# Designing a helical minibinder for a Paracoccus polyketide cyclase

A histidine, next to a leucine in a loop, marks this site on a polyketide cyclase from Paracoccus. Nearby lie a helix, strands bearing tryptophan and methionine, and further loops. All structures and binding effects described here came from calculation, and none from experiment.

Target sequence: MPAATPLAMIPGREDRAMSLIRDFWTAMNGNEWAAVAEHFLTDDFVGIWPQTGEIFRGREAFVAANASLAGQHGWLFEVMRVVTEGDHAASDVRVMQRDLHMIARAASFHDIRDGKICKQVEFWSYPNSIPEWRRGVLESDPNLAKF

Starting binder sequence: GFEAEKQARIKELKEEIAELKALRGKVLALLHGELKGLQDERARNGPSPKINLDISAKKMIIEMVESNPDSEINQLEIELERVQAL

Backbone model:
């Protein structure tokens, strides 16, 4: 016999990871950081920003960092892509504060344990000018390559 | 005609670039005011983990805003140069 239950009827690790990460980013749009941390992060969560070497140990650090960054302007998140592999996920998310005319892009890598995120490595980038030495060398199409 | 349409497009691009530069200036002024407010609070009440984090976060947002309008302005300046060469 093939397996008694078809794989499609029992959510795999990738399906659960996909749902978790998409639900996480949906919840982030509420800007209710403590609620997000409680529902989506493990007690021993670790967040990392490699570009600055900063580490967020635990839910309280996650809440403090996001509250401070949001300040009085808040954050908007638009998921561009999520990919999963077992209990790991990567997400490509547009991050905005419209009243500040600001847009950034975050590539985040998530480790999942017990249905929650236990580790998040997040890389930030933002739009930059084309360096003078290669201006006009490559095709430039802001609509196709929209940040 | 063609030349009139070209000049109208140049004017539109220049106006949009100027508007974005003005917007960027306003946003940065607002953010620097907010940063100064946080720094003044720290001076009054002394350092704490919270106020230090708030100051650091505001500096990060300023850096991000300093980057964002430059790319949008750069794309419009490239288009302006293209139209001027027609």
């Amino acid at each position: 016999m093939p397996a008694a239950t078809p794989l499609a009827m029992i959510p795999g690790r990738e399906d659960r990871a996909m749902s978790l990460i998409r639900d996480f980013w949906t919840a982030m749009n509420g800007n209710e950081w403590a609620a997000v941390a409680e529902h989506f992060l493990t007690d021993d969560f670790v967040g990392i920003w490699p570009q600055t070497g900063e580490i967020f140990r635990g839910r309280e650090a996650f809440v403090a960092a996001n509250a401070s960054l949001a300040g009085q302007h808040g954050w908007l998140f638009e998921v561009m892509r999520v990919v999963t592999e077992g209990d790991h996920a990567a997400s490509d998310v547009r991050v905005m504060q419209r009243d500040l005319h600001m847009i950034a892009r975050a590539a985040s890598f998530h480790d999942i344990r017990d249905g929650k995120i236990c580790k998040q490595v997040e890389f930030w980038s933002y739009p930059n000018s084309i360096p003078e030495w290669r201006r006009g060398v490559l095709e430039s199409d802001p609509n196709l390559a929209k940040f | 005609g063609f030349e009139a349409e070209k000049q109208a497009r140049i004017k539109e691009l220049k106006e949009e670039i100027a508007e974005l530069k003005a917007l960027r200036g306003k946003v940065l002024a607002l953010l620097h005011g907010e940063l100064k407010g946080l720094q003044d609070e720290r001076a009054r009440n002394g350092p704490s983990p919270k106020i230090n984090l708030d100051i650091s976060a505001k500096k990060m947002i300023i850096e991000m805003v300093e980057s964002n309008p430059d790319s949008e302005i750069n794309q419009l300046e490239i288009e302006l140069e293209r139209v001027q060469a027609l």

The 86-residue binder began with its first helix against the target's His73, Leu100 and His101. Its second helix ran from the target's Ser68, past Met102 and Tyr126, to Arg135. Each variant was compared with the parent sequence, meaning the best design up to that point.

## 1. A57Y, I61L and N68Y

With A57Y, I61L and N68Y, predicted affinity was far lower, and no reliable pose emerged. Binder Ala57 and Ile61 had both rested against target Leu69, while binder Asn68 hydrogen-bonded to the backbone of target Ile103. The bulky tyrosines may have crowded these close contacts.

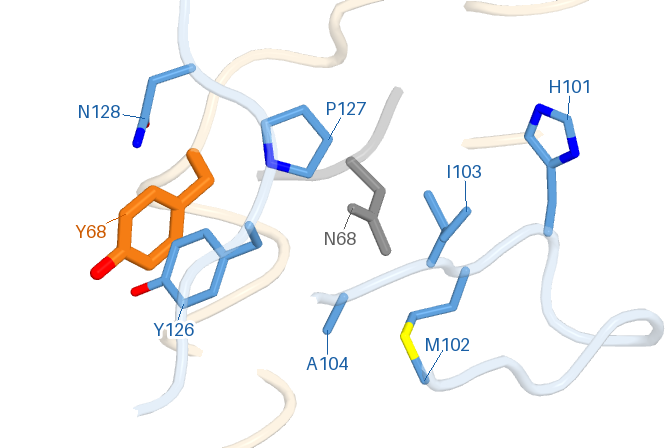
N68Y overlaid on the parent's pose near target Ile103 and Pro127, with the old side chain gray, the new one orange and target residues blue. In every panel, a dashed line is a polar contact in that particular model; a bond that most other predictions lack is treated as absent in the text.

## 2. V27I and N74Q

V27I with N74Q was predicted to strengthen binding. Binder position 27 touched target Leu100 as before. Gln74 kept the asparagine's contact with target Ser129 and also reached Ile130, hydrogen-bonding to its backbone. The amide's longer reach plausibly helped, though neither replacement was tested alone. Both entered the parent sequence.

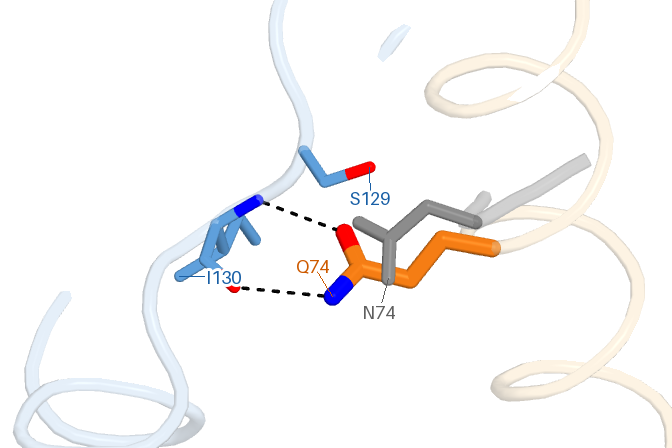
N74Q beside target Ser129 and Ile130.

## 3. L53Y, E63D and Q74T

Combining L53Y, E63D and Q74T was predicted to destabilize the complex severely, leaving its pose uncertain. Binder Leu53 had lain against target Ala64 and Ser68, and binder Glu63 had hydrogen-bonded to target Tyr126. The shorter Asp63 and Thr74 may have fallen short of their partners.

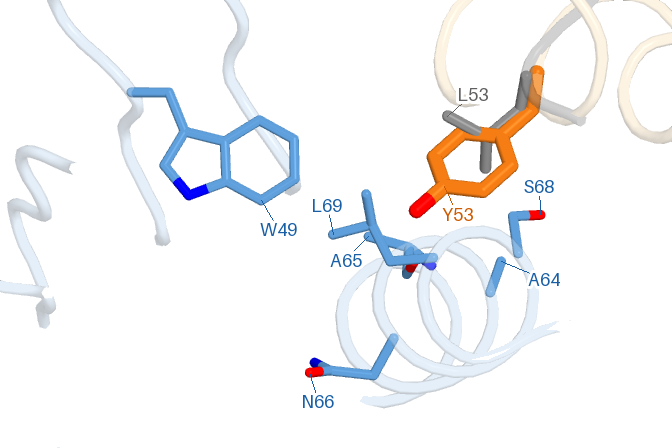
L53Y overlaid on the parent's pose near target Ala64 and Ser68.

## 4. L30R and E81Y

The variant carrying L30R and E81Y was predicted to bind more weakly. Binder position 30 only grazed the target with either side chain. Neutral Tyr81 could not keep the glutamate's salt bridge to target Arg135, a likely cost. Binder Glu72 also lost its hydrogen bond to target His101.

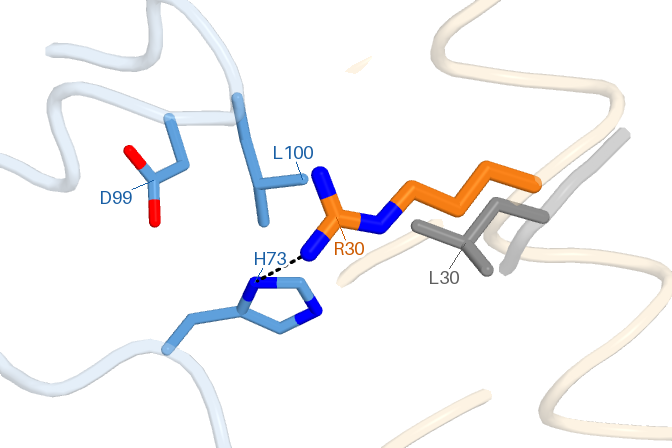
L30R near target His73, Asp99 and Leu100.

## 5. L20N and L53A

After L20N and L53A, the modelled interaction got weaker. Binder Asn20 gave up the leucine's contact with target His101, and the bond from binder Glu72 to that histidine disappeared. Binder Ala53 left target Ala64 and merely brushed Ser68. Both replacements removed nonpolar surface, which may explain the decline.

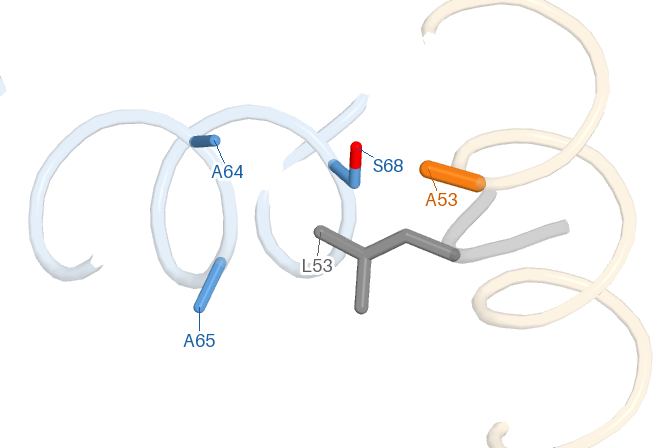
L53A beside target Ala64, Ala65 and Ser68.

## 6. L53Y, M64I and I78K

L53Y, M64I and I78K together were predicted to weaken binding greatly, and the binder could not be placed reliably. Binder Met64 had nestled among target Met102, Trp124 and Tyr126, where branched isoleucine may fit poorly. Lys78 would also bring positive charge near target Arg135, and Tyr53 again added bulk against the target's helix.

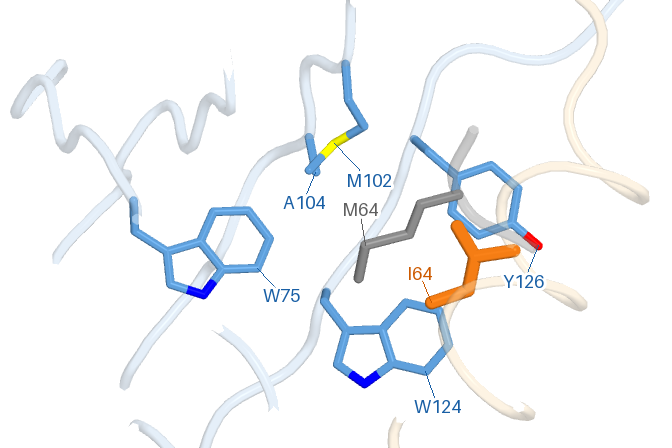
M64I overlaid on the parent's pose among target Met102, Trp124 and Tyr126.

## 7. L20V, Q74N and A85K

Predicted affinity was lower with L20V, Q74N and A85K. Returning binder position 74 to asparagine removed the hydrogen bond to the backbone of target Ile130, supporting the idea that length mattered. However, binder Val20 also lost touch with target His101. Position 85 had no lasting contact before or after.

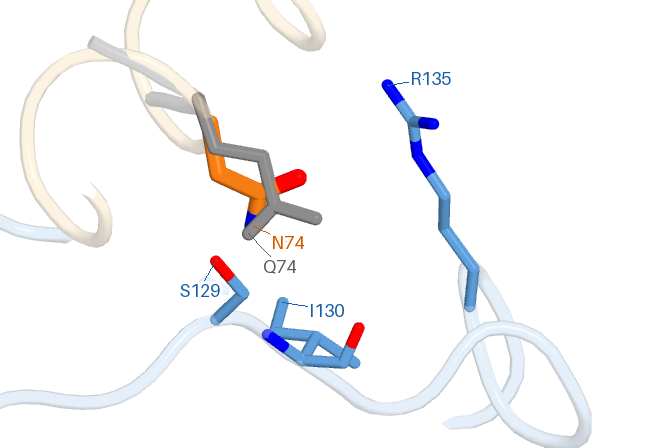
Q74N near target Ser129, Ile130 and Arg135.

## 8. L20E, L53M and D54Q

L20E, L53M and D54Q were predicted to destabilize the complex. Binder Met53 moved from target Ala64 and Ser68 to Ala65, while binder Gln54 dropped the aspartate's hydrogen bond to Ser68. Binder Glu20 no longer met target His101. Any of these changes could have contributed.

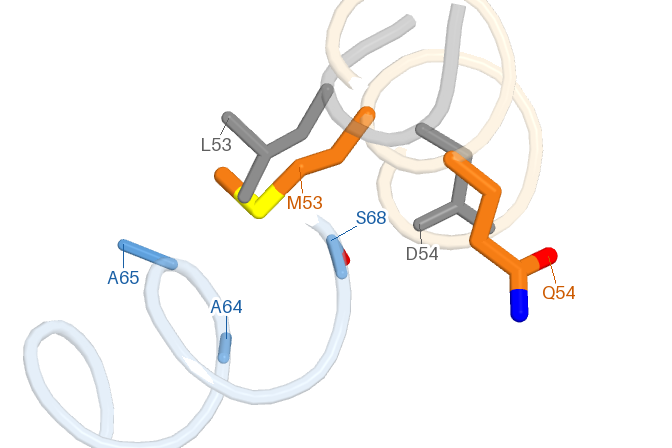
L53M and D54Q beside target Ala64, Ala65 and Ser68.

## 9. I27V, P49D and P69F

With I27V, P49D and P69F, the binder was predicted to bind much more tightly. Its Phe69 lay against target His101, where proline had made no steady contact. An aromatic ring suits a histidine neighbor, and removing proline may also have steadied the second helix, although the effect was not isolated.

Binder Val27 still met target Leu100, position 49 remained without a partner, and binder Met60 lost contact with target Leu69. All three replacements were carried forward.

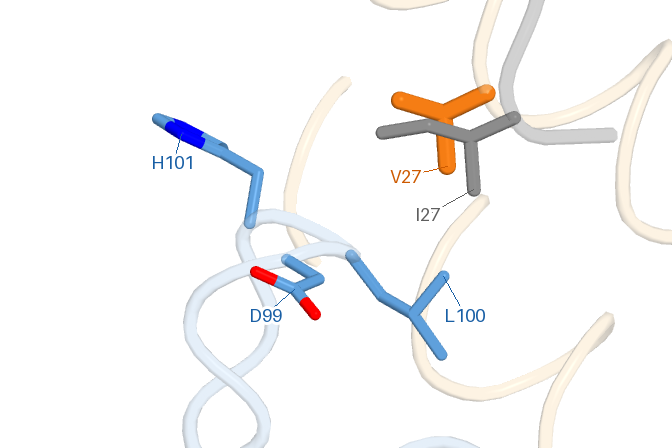
I27V near target Asp99, Leu100 and His101.

## 10. L20Q, N68D and F69L

The modelled interaction got weaker with L20Q, N68D and F69L. Target His101 lost its contact with binder position 69, its faint touch from position 20 and its hydrogen bond from Glu72. Binder Asp68 kept the bond to target Ile103 but fitted less closely against it and Met102. Leucine apparently could not stand in for the aromatic ring.

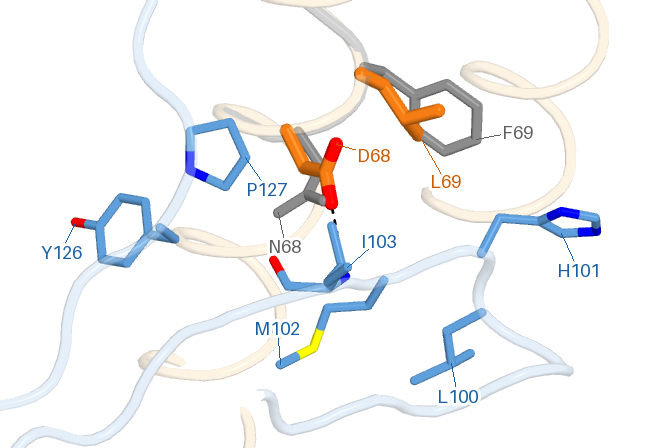
N68D and F69L near target His101, Met102, Ile103 and Pro127.

## 11. E34Y and E72D

E34Y plus E72D gave a far lower predicted affinity and no trustworthy pose. Binder Glu34 had hydrogen-bonded to target Gln72 and His73, and binder Glu72 to target His101. A bulky phenol and a shortened carboxylate probably could not reproduce that geometry.

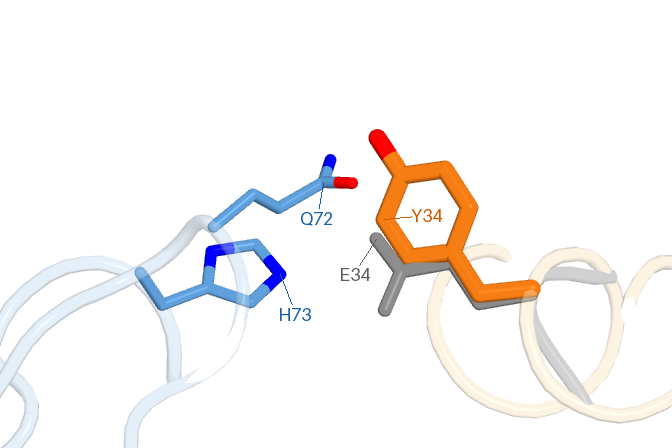
E34Y overlaid on the parent's pose near target Gln72 and His73.

## 12. L23Y, E34T and E72S

The combination of L23Y, E34T and E72S was predicted to bind far more weakly, with its placement unresolved. The same two binder glutamates were replaced, now by short hydroxyl side chains unlikely to span the gaps. Tyr23 also added bulk where leucine had touched target His101.

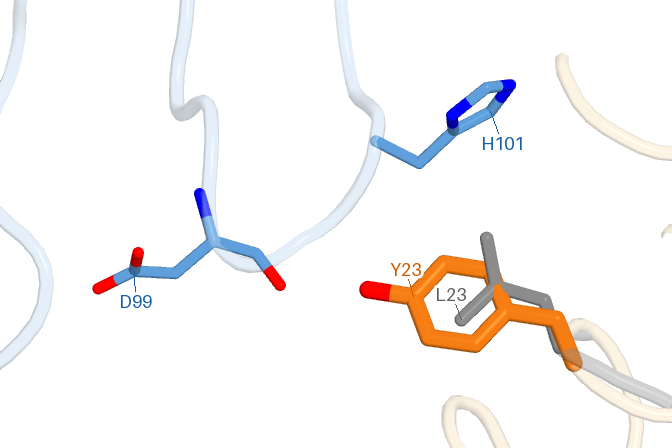
L23Y overlaid on the parent's pose near target Asp99 and His101.

## 13. L23A and D54Y

L23A and D54Y left predicted affinity about unchanged. Binder Ala23 lost contact with target His101, while binder Tyr54 traded a hydrogen bond to target Ser68 for contact with Ala67 and Ser68. Gains and losses may have cancelled, or both positions may be tolerant. The parent sequence was retained.

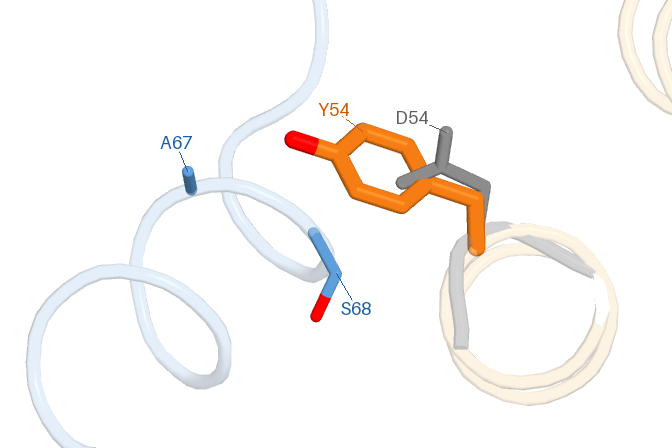
D54Y beside target Ala67 and Ser68.

## 14. E34S and S67W

Introducing E34S and S67W was predicted to weaken binding sharply, and no dependable pose was found. Binder Ser67 had sat against target Tyr126, hydrogen-bonding to Asn128 and the backbone of Pro127. Tryptophan was probably too large there, and Ser34 too short to reach target Gln72 and His73.

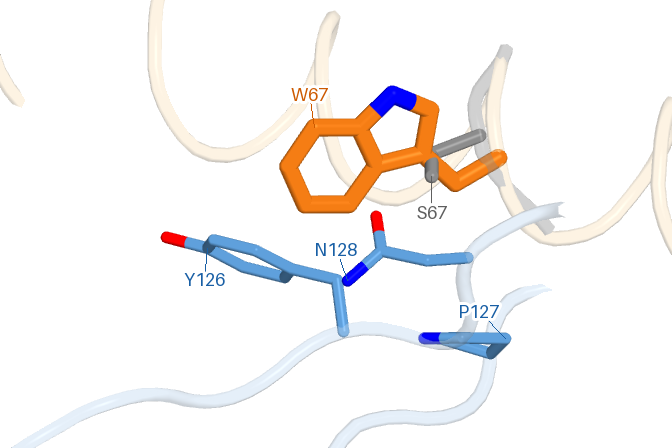
S67W near target Tyr126, Pro127 and Asn128.

## 15. M64D, Q75R and I78L

With M64D, Q75R and I78L, the modelled interaction got much weaker and the pose became doubtful. Binder Asp64 would place a charge among target Met102, Trp124 and Tyr126, likely at a heavy cost in lost hydration. Binder Gln75 had met target Ser140 and Pro142, whereas Ile78 had only skimmed Ile130 and Arg135.

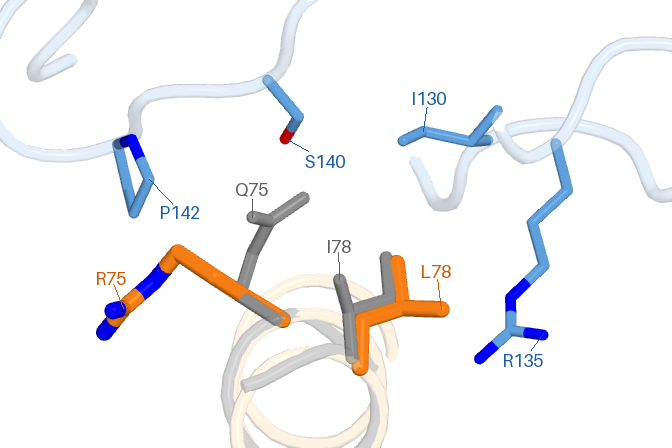
Q75R and I78L overlaid on the parent's pose near target Ile130, Arg135, Ser140 and Pro142.

## 16. V27I and N52D

The variant with V27I and N52D was predicted to bind more tightly. Binder Ile27 touched target Leu100, as valine had, and position 52 had no steady partner either way. Binder Met60 regained target Leu69, but the contacts did not clearly explain the gain. Both replacements joined the parent sequence.

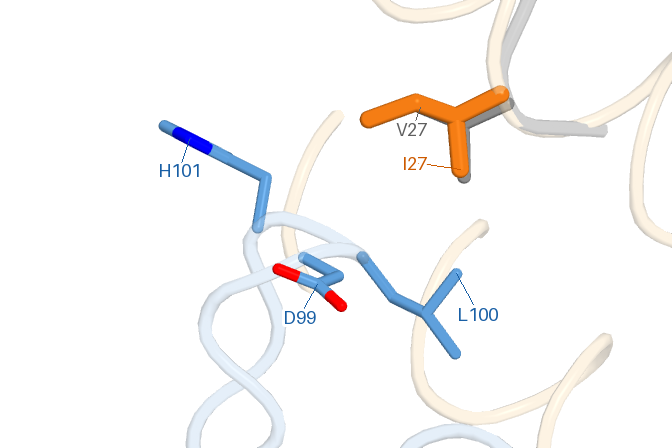
V27I near target Asp99, Leu100 and His101.

## 17. D54S, Q74K and E81N

D54S, Q74K and E81N lowered predicted affinity greatly. The binder lost hydrogen bonds from position 54 to target Ser68, from position 74 to Ile130, and from its Asp70 backbone to Ser129. The salt bridge from position 81 to target Arg135 also vanished. These losses apparently outweighed a bond gained between binder Glu63 and target Tyr126.

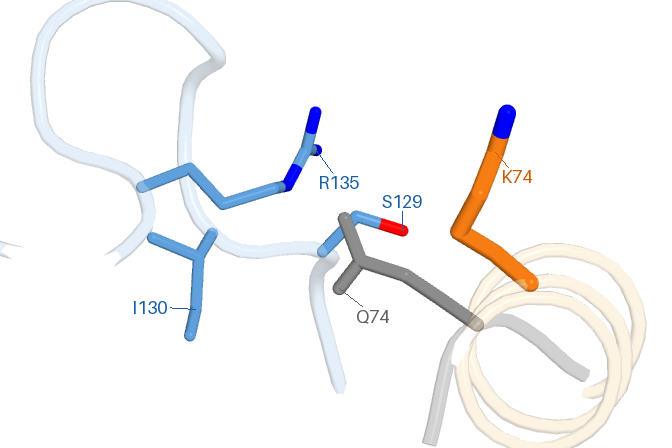
Q74K near target Ser129, Ile130 and Arg135.

## 18. L30A, D70F and Q75F

Together, L30A, D70F and Q75F were predicted to weaken binding. Binder Phe70 touched target Ser129 without the former backbone hydrogen bond, Phe75 stayed against target Pro142, and Ala30 lost the leucine's faint contacts. Binder Met60 shifted from target Leu69 to Trp124, and binder Glu63 engaged target Tyr126. These mixed changes left the cause unclear.

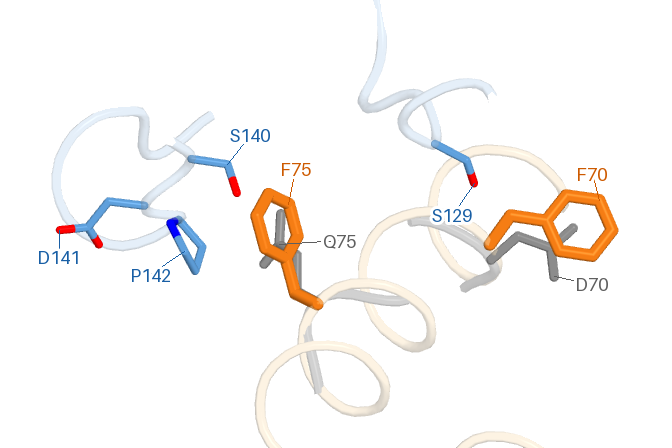
Q75F and D70F near target Ser129, Ser140 and Pro142.

## The resulting design

The best design was variant 16, which differed from the start by V27I, P49D, N52D, P69F and N74Q. It was predicted to bind much more tightly than the starting binder, with a confidently modelled interface.

Final binder sequence: GFEAEKQARIKELKEEIAELKALRGKILALLHGELKGLQDERARNGPSDKIDLDISAKKMIIEMVESNFDSEIQQLEIELERVQAL

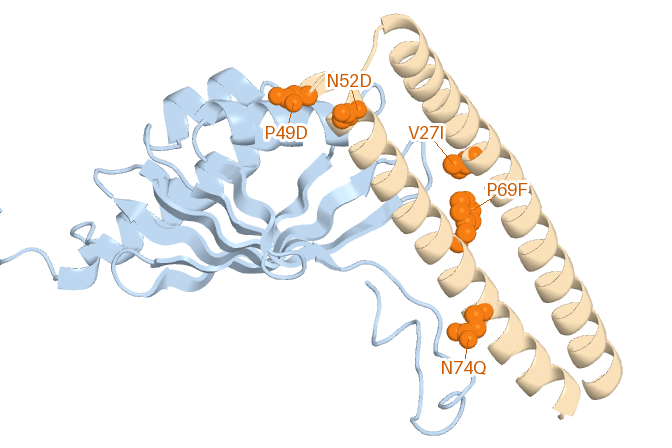
The final complex, with the target pale blue, the binder pale orange and side chains that differ from the start as orange spheres.

## What the predictions favored

Because replacements always came in groups, these preferences were inferred. The predictions favored a nonpolar center, with binder Ala57, Met60, Ile61 and Met64 covering target Trp49, Leu69, Trp75, Met102, Trp124 and Tyr126. They also favored leucine at binder position 53, isoleucine or valine at 27 against target Leu100, and an aromatic ring at 69 against target His101.

Around that center, they favored polar side chains of matching length. Binder Glu34 and Glu72 reached target His73 and His101, respectively, and small Ser67 fitted beside target Pro127. Binder Asn68 and Gln74 bonded to the target's backbone, and Glu81 paired with target Arg135.

The predictions disfavored bulky aromatics at binder positions 53, 57, 67 and 68, branching or charge at 64, and replacing Leu20. Variants that gave up Gln74 or the glutamates at 34, 72 or 81 consistently had lower predicted affinity.